# Varying an antibody Fv against a methyltransferase DNA-binding domain

The surface covered by this antibody combined a helical patch, rich in aromatic side chains and edged by arginines, with a loop rich in glycine and phenylalanine. It belonged to a Terrabacteria-group protein containing a methylated-DNA-[protein]-cysteine S-methyltransferase DNA-binding domain.

Target: MADKGFFGRVYDVVRQVPRGRVATYGQVAAMTGEPRRARYVGFAMHQSPGMAGGVPCHRIVFADGRLAPGFAFGGPDAQRDLLEGEGVGFLPDGRVDLAHFRWEA

Starting Fv: VH: EVQLVQSGAEVKKPGSSVKVSCKASGYDITELFTHWVRQAPGQGLEWIGEILPGVDFTKYNQKFKDRATLTVDKSTSTAYMELSSLRSEDTAVYYCARGEFEDMIRKLDVWGQGTLVTVSS VL: DIQMTQSPSSVSASVGDRVTITCKASQSVDTNLAWYQQKPGKSPKLLIYKASNLQSGVPSRFSDSGSGTDFTLTISSLQPEDFATYFCQQWLFGVYTFGGGTKVEIK

Predicted structure:
Amino acid sequence: MADKGFFGRVYDVVRQVPRGRVATYGQVAAMTGEPRRARYVGFAMHQSPGMAGGVPCHRIVFADGRLAPGFAFGGPDAQRDLLEGEGVGFLPDGRVDLAHFRWEA
Amino acid sequence: EVQLVQSGAEVKKPGSSVKVSCKASGYDITELFTHWVRQAPGQGLEWIGEILPGVDFTKYNQKFKDRATLTVDKSTSTAYMELSSLRSEDTAVYYCARGEFEDMIRKLDVWGQGTLVTVSS
Amino acid sequence: DIQMTQSPSSVSASVGDRVTITCKASQSVDTNLAWYQQKPGKSPKLLIYKASNLQSGVPSRFSDSGSGTDFTLTISSLQPEDFATYFCQQWLFGVYTFGGGTKVEIK
């Protein structure tokens, strides 16, 4: 299948994640129809045009709420700043509080 | 054991093309990146491009975009790099490398032995 | 493109010496930097990835420091097997750029 490709489907899903909510890499992968490709979602985020292209990559986190160590613009500290600016809450150990902030698509 | 085994040395004339093979064993070649990197004699390393067959992704260094073609034959677990319109400055050792991807951290963790391509002037 | 400048281009050292190698990026690569070792006639070997993470099987005498534009590879006590050429490499924005290399030679 070569229409928009896997990366295009990933970006379409990520664009849907609302301000103030997060989704996991596995959640995004499942929504593209490729549930076993969660790590490729991470690669797609790294290749993304970012906020300039309307892809809110900062809203994607690991299944346990950890931030991305490879987040391009200042690592997990920069990702945390963006999420806190949107009102996303964190647990004491620095993980996102997924129970309250995970997007229920 | 994870291995990348490349095809043998080649001598080419200017204007011709070369196709270097890289056979992967010990893992599924479609699930990880294969990168191509070259090194001219006595020089540093130069990235040519990468391919991830499982999602039909290929990316080239802009310098090589018009002359390089990366492909994978999944039935033989073999990656290929073809470079056209060869010139003497293309004389180099060409490496394939596996692009391991872990927690969005990229690294080239397994390398082929290299293939010397000599372009006689 | 991001330019990667290594210095020095070569260094002569003795077994037991502390060796430092610098790598400077033309713009911030954050911590998206790796170091490779290459011995003559051999393919490169990954030493350090994501700026401070030692690859499995690499001796603890190798370390990295820095972020942004300025990075340093340190070999705390040079061993005979460490005489080689060292390359830094950035991978930010999906473009891979290597430094020019630093050759560590026997004094």

All structures and binding outcomes here were computed, and none was checked by experiment. Binder residues are labelled heavy or light, and unlabelled residues are the target's. Numbering runs sequentially along each chain. Each design was built on the running best, initially the starting Fv, and its changes were kept only if predicted binding improved.

## Design 1: heavy E31F and M104L

Heavy Glu31 formed a salt bridge with Arg37 and hydrogen bonds with Arg39 and Tyr40, while heavy Met104 lay against Tyr25, Gly42 and Ala68. Predicted binding after both changes was worse than that of the running best. No reliable complex emerged, so neither the lost charge nor the branched leucine could be singled out.

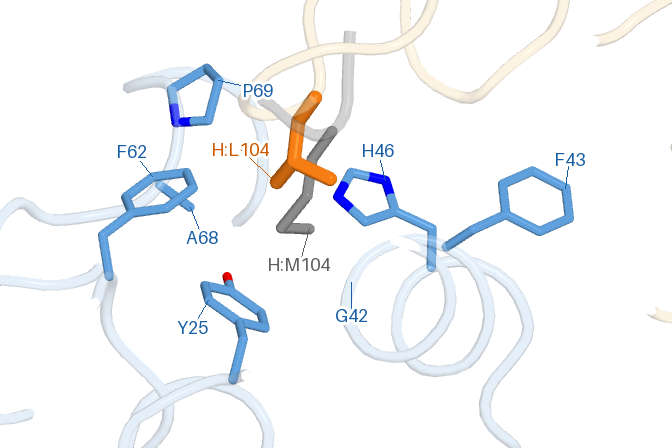
Heavy M104L near Tyr25, Gly42 and Ala68, with the old side chain gray, the new one orange and target residues blue. Only one of the repeated predictions is pictured each time, with dashes for its possible hydrogen bonds; the text counts only contacts that most of the models share.

## Design 2: heavy F57T and D103A, light W91G and F93S

Heavy Phe57 touched Phe7, Phe43 and Gln47, light Trp91 met His46, and light Phe93 met Phe73. Heavy Asp103 had no lasting partner. Predicted affinity after these changes was reduced. The Fv could not be placed with confidence, plausibly because so much aromatic surface disappeared at once.

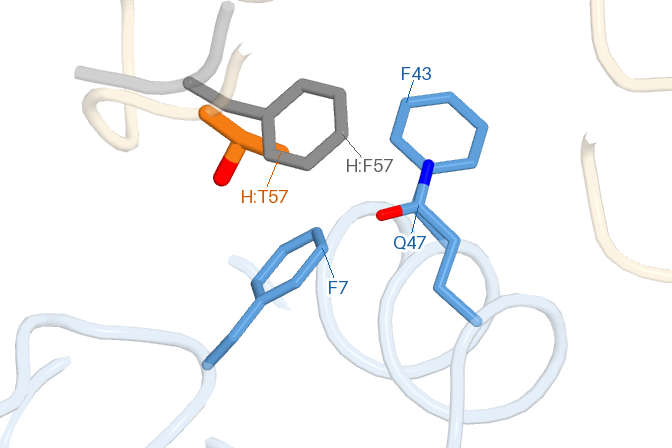
Heavy F57T near Phe7, Phe43 and Gln47.

## Design 3: heavy M104V

Heavy Met104 reached from CDR-H3 to Tyr25, Gly42 and Ala68. The sequence containing M104V was predicted to bind more loosely. Its pose was uncertain, but a short, branched valine probably could not match methionine's flexible reach.

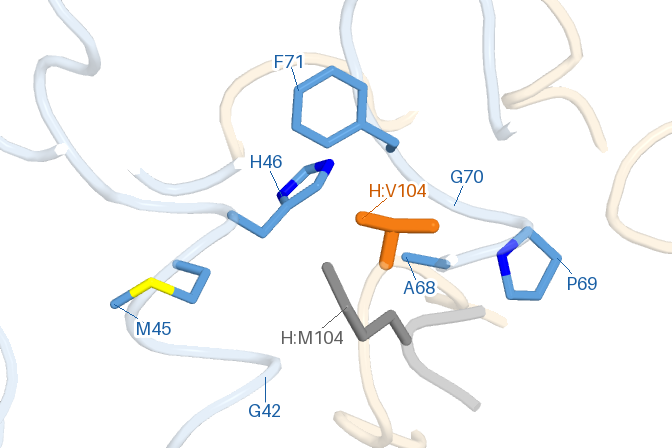
Heavy M104V, overlaid on the earlier pose, near Gly42, Met45 and Ala68.

## Design 4: heavy R106F

Heavy Arg106 rested on Phe43. Built from the running best, the R106F variant was the stronger predicted binder and took its place. The new ring lay against His46, while heavy Met104 gained Gly70 and heavy Phe101 lost Arg39. A neutral ring may have suited this aromatic patch better than a positive charge.

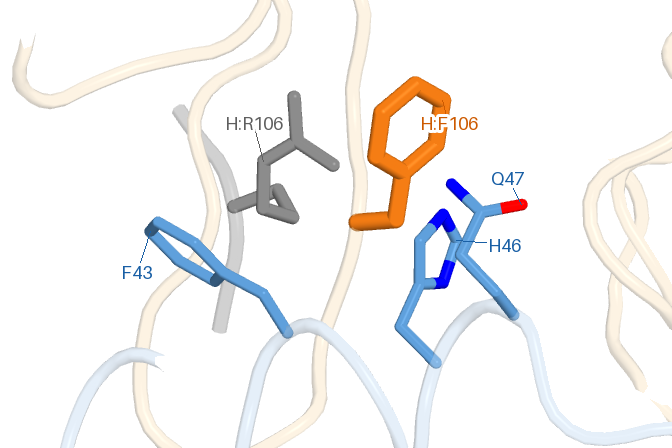
Heavy R106F beside Phe43, His46 and Gln47.

## Design 5: light F93N

Light Phe93 leaned on Phe73. In the F93N mutant, predicted binding was about preserved. Asparagine only grazed His46, Gln47, Ser48 and Phe73, but light Asp30 picked up Gly74, perhaps offsetting the loss.

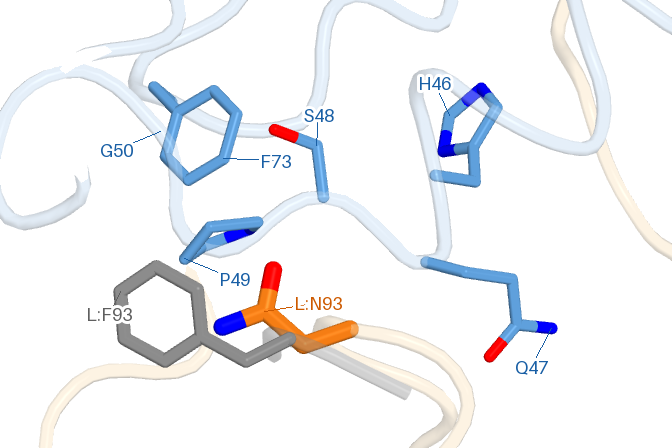
Light F93N near His46, Gln47, Ser48 and Phe73.

## Design 6: heavy V55F, M104Y and I105S, light F93M

Heavy Val55 nestled among Phe6, Phe7, Arg37 and Tyr40, and heavy Met104 among Gly42, Met45, Ala68 and Gly70. Heavy Ile105 skimmed Gly70, and light Phe93 met Phe73. Modelled binding after these changes was worse than that of the running best.

Heavy Tyr104 hydrogen-bonded to Tyr25 and light Met93 kept Phe73, but heavy Phe55 lacked the Phe7 contact. The larger rings may have fitted poorly, although no change was isolated.

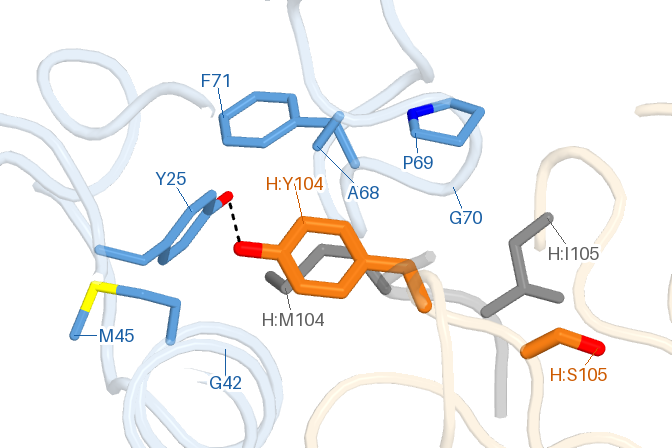
Heavy M104Y and I105S near Tyr25, Gly42, Ala68 and Gly70.

## Design 7: heavy F101Y and F106L, light W91L and Y96E

All the original residues met His46: heavy Phe101, heavy Phe106 and light Trp91 by packing, light Tyr96 by a hydrogen bond. Heavy Phe101 also touched Gly42 and Phe43. Computed affinity after the changes fell. Heavy Tyr101 made a backbone hydrogen bond with Arg39, but none of the replacements held His46, a likely cause of the decline.

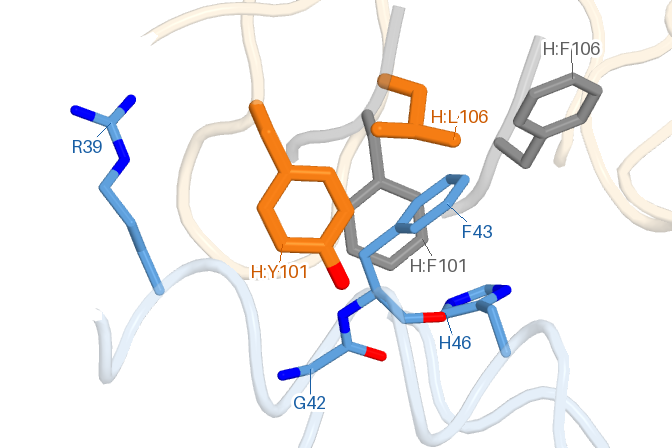
Heavy F101Y and F106L beside Arg39, Gly42, Phe43 and His46.

## Design 8: heavy F33A

Heavy Phe33 pressed against Phe43. The sequence containing F33A was predicted to bind more tightly and became the running best. Alanine hardly reached Phe43, but heavy Phe106 now did, and heavy Phe101 gained Tyr40. Removing a ring apparently gave CDR-H3 room to settle on the helix.

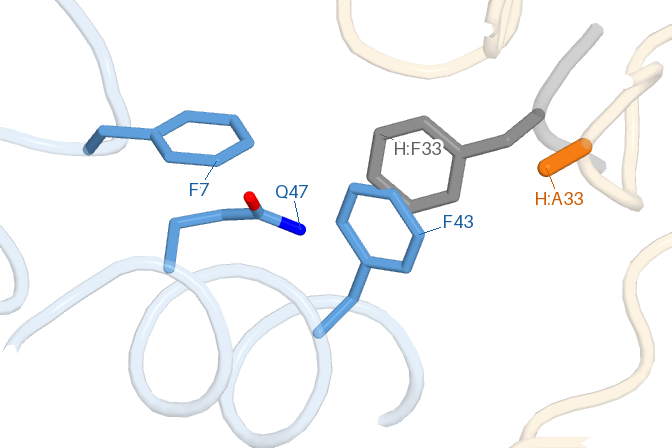
Heavy F33A near Phe7, Phe43 and Gln47.

## Design 9: heavy V55R

Heavy Val55 sat among Phe6, Phe7, Arg37 and Tyr40. The V55R variant was by far the weaker predicted binder, and it gave no dependable pose. A long, positive side chain probably suited neither the aromatic rings nor nearby Arg37.

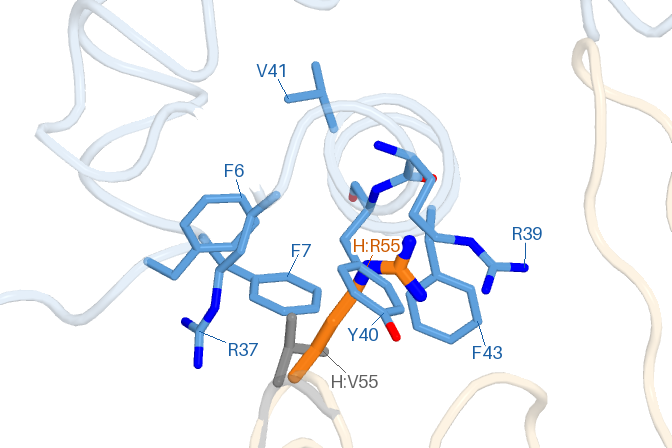
Heavy V55R, overlaid on the earlier pose, among Phe6, Phe7, Arg37 and Tyr40.

## Design 10: light T31N and W91D

Light Thr31 only brushed Gly75, and light Trp91 by now scarcely met His46. In the double mutant, predicted binding was enhanced, and both changes were kept.

Light Asn31 touched Gly74, while light Asp91 packed against His46 and made side-chain and backbone hydrogen bonds with it. Light Gly94 also bonded to the backbone of His46, and light Lys50 to that of Gly70. The polar network around the histidine offered a plausible explanation, though neither change was tried alone.

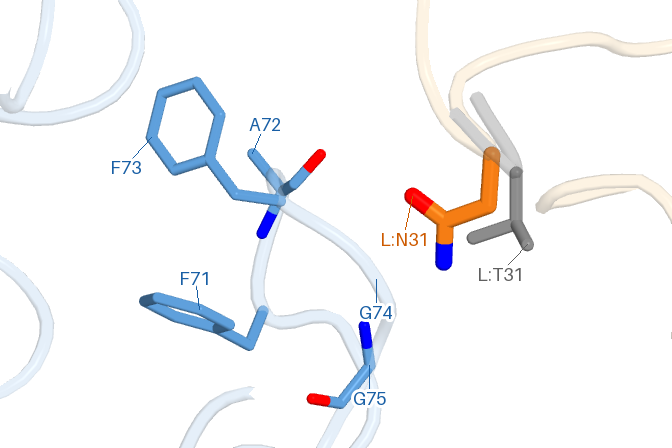
Light T31N beside Phe73, Gly74 and Gly75.

## Design 11: heavy G54E

Heavy Gly54 made a backbone hydrogen bond with Arg37. Predicted binding after G54E was on par with that of the running best. Glutamate kept that bond, added a salt bridge to Arg37 and touched Tyr40. Heavy Asp103, however, lost Pro69 and Gly70, which may have cancelled the gain.

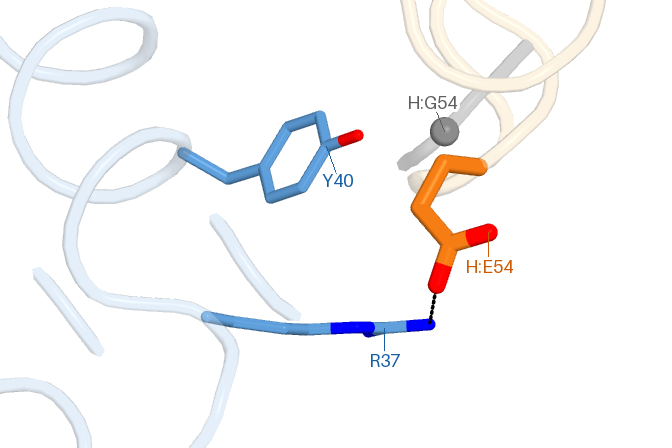
Heavy G54E beside Arg37 and Tyr40.

## Design 12: heavy F57H, M104F and I105A, light A51G

Heavy Phe57 covered Phe7, Phe43 and Gln47, heavy Met104 touched Tyr25, Gly42, Ala68 and Gly70, and heavy Ile105 met Pro69. Light Ala51 had no regular contact. Predicted affinity after these changes was sharply reduced.

Heavy Phe104 added Phe62, but heavy His57 retained only Phe7, heavy Ala105 fell short of the target, and heavy Val55 lost Phe7. Thinner hydrophobic packing across several sites was the likely cost.

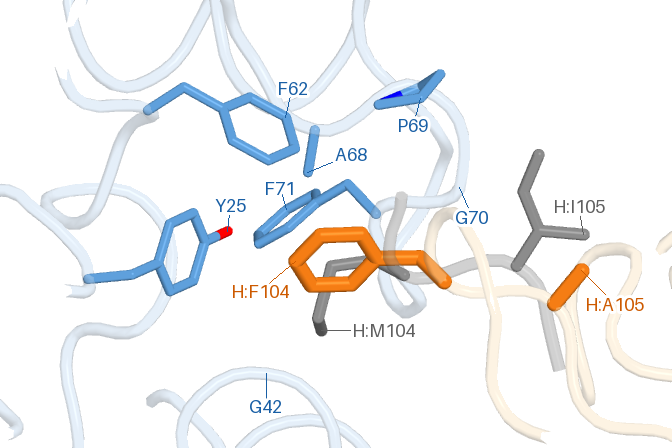
Heavy M104F and I105A near Tyr25, Phe62, Pro69 and Gly70.

## Design 13: heavy F101W and M104S

Heavy Phe101 lay along Arg39, Tyr40 and Phe43, and heavy Met104 spanned Tyr25, Gly42, Ala68 and Gly70. The sequence containing both changes was expected to bind more loosely. Tryptophan kept those partners and bonded to the Arg39 backbone, while serine bonded to Tyr25 but lost Gly42 and Ala68. The hydrogen bonds perhaps failed to repay the missing packing.

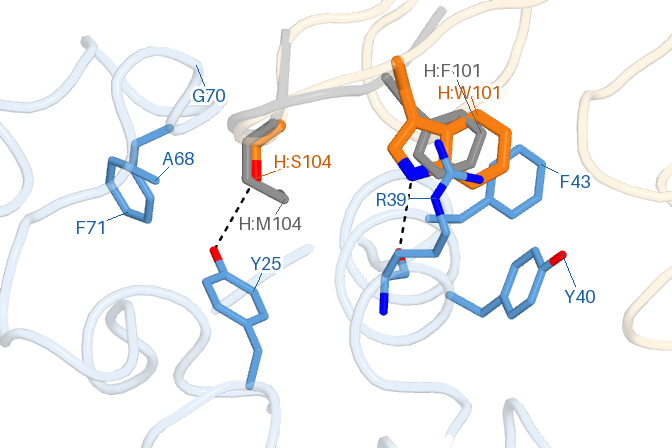
Heavy M104S and F101W near Tyr25, Arg39, Tyr40 and Phe43.

## Design 14: heavy L32F, light F93R

Heavy Leu32 grazed Arg39, and light Phe93 rested on Pro49 and Phe73. The variant with both changes was predicted to be neither clearly stronger nor weaker. Heavy Phe32 found no stable partner, while light Arg93 hydrogen-bonded to the backbones of Ser48 and Pro49, seemingly an even trade for the ring's packing.

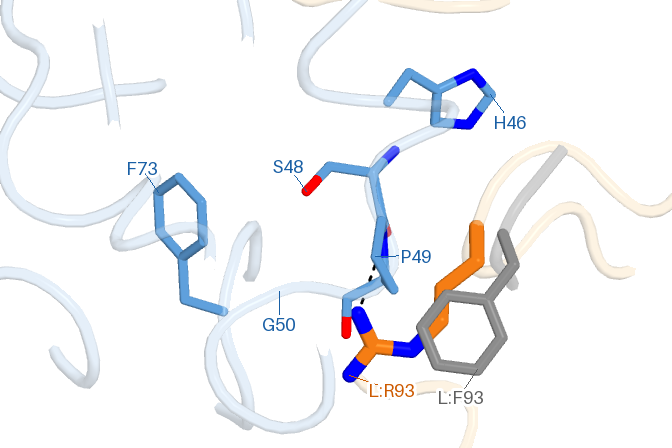
Light F93R near Ser48, Pro49 and Phe73.

## Design 15: heavy E50S and G54Y, light D30G and K50L

Heavy Glu50 skimmed Phe43 and Gln47, and heavy Gly54 had its backbone bond with Arg37. Light Asp30 touched Phe73, and light Lys50 lay against Gly70, bonding to its backbone. In this mutant, computed binding was enhanced, making it the running best.

Heavy Tyr54 kept the backbone bond and packed against Arg37 and Tyr40, while light Leu50 met Pro69. Heavy Ser50 and light Gly30 made little or no contact. Added packing and the removal of charges that are costly to bury could both have helped.

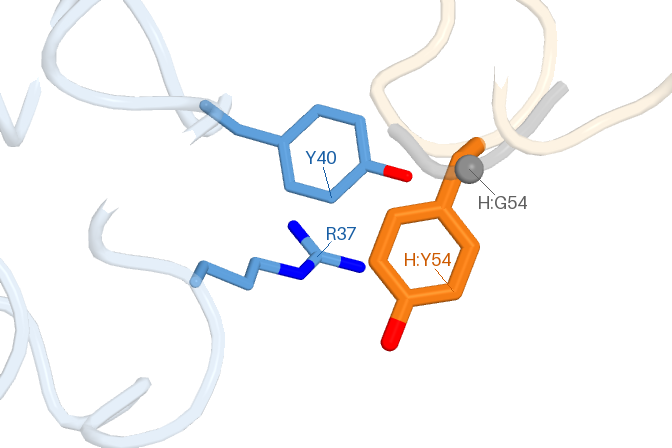
Heavy G54Y beside Arg37 and Tyr40.

## Design 16: light L50V

Light Leu50 sat against Pro69. Modelled binding after L50V roughly matched that of the running best. Valine only brushed Pro69 and Gly70, while heavy Met104 regained Ala68, suggesting that the leucine's contact was minor or easily offset.

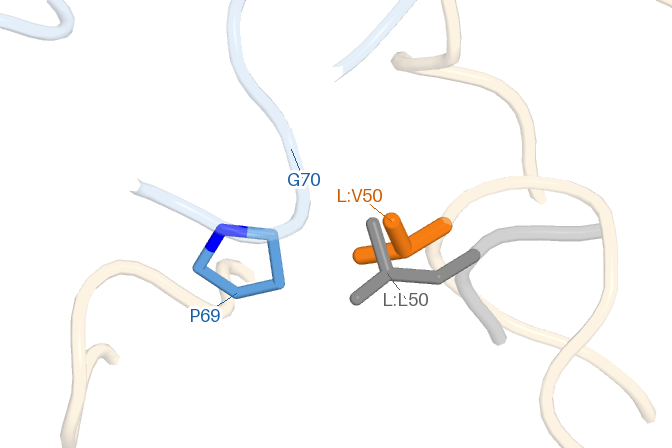
Light L50V beside Pro69 and Gly70.

## Design 17: heavy E31M and Y54V, light L50I and G94A

Heavy Glu31 formed a salt bridge with Arg39, and heavy Tyr54 covered Arg37 and Tyr40. Light Leu50 touched Pro69, and light Gly94 shared a backbone hydrogen bond with His46. Predicted affinity after these changes was reduced.

Light Ile50 kept Pro69, but heavy Met31 lost the salt bridge and heavy Val54 no longer packed against Arg37. Light Ala94 touched His46 and Gln47 without the backbone bond. Any of these losses could have contributed.

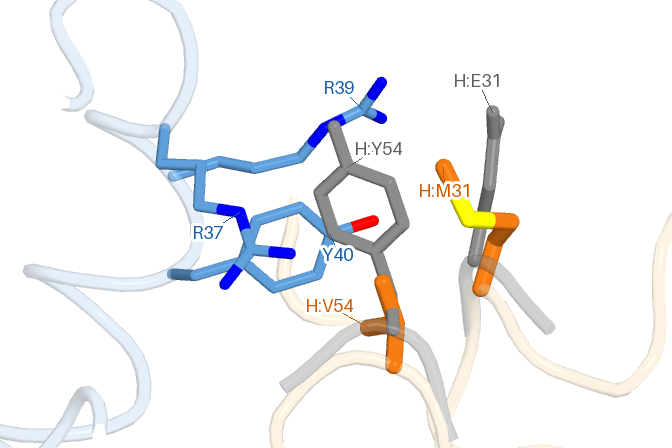
Heavy Y54V and E31M beside Arg37, Arg39 and Tyr40.

## The best design and what this target wanted

Design 15 ranked highest, with a confidently modelled interface and far better predicted binding than the start. It carried heavy F33A, E50S, G54Y and R106F, and light D30G, T31N, K50L and W91D.

Final Fv: VH: EVQLVQSGAEVKKPGSSVKVSCKASGYDITELATHWVRQAPGQGLEWIGSILPYVDFTKYNQKFKDRATLTVDKSTSTAYMELSSLRSEDTAVYYCARGEFEDMIFKLDVWGQGTLVTVSS VL: DIQMTQSPSSVSASVGDRVTITCKASQSVGNNLAWYQQKPGKSPKLLIYLASNLQSGVPSRFSDSGSGTDFTLTISSLQPEDFATYFCQQDLFGVYTFGGGTKVEIK

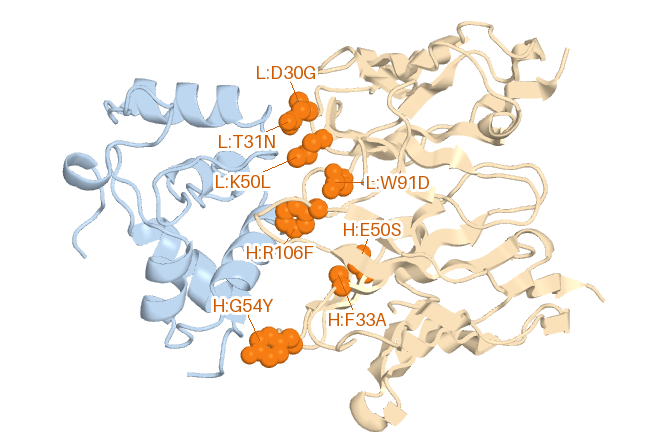
The whole final complex, with the target pale blue, the binder pale orange and side chains that differ from the start as orange spheres.

On the helical patch, the predictions favored hydrophobic cover: compact valine at heavy 55, aromatic rings at heavy 54, 57, 101 and 106, and a small residue at heavy 33. They also favored flexible methionine at heavy 104, reaching Tyr25 and Gly42. Single changes supported the choices at heavy 33, 55, 104 and 106, while the others rested on combined changes.

The favored polar partners were heavy Glu31 near the arginines, and light Asp91 and light Gly94 at His46. Light 93 tolerated polar replacements, and light 50 accepted valine for leucine. The predictions argued against arginine at heavy 55, shortening heavy 104, stripping several aromatic contacts together, or leaving His46 without partners.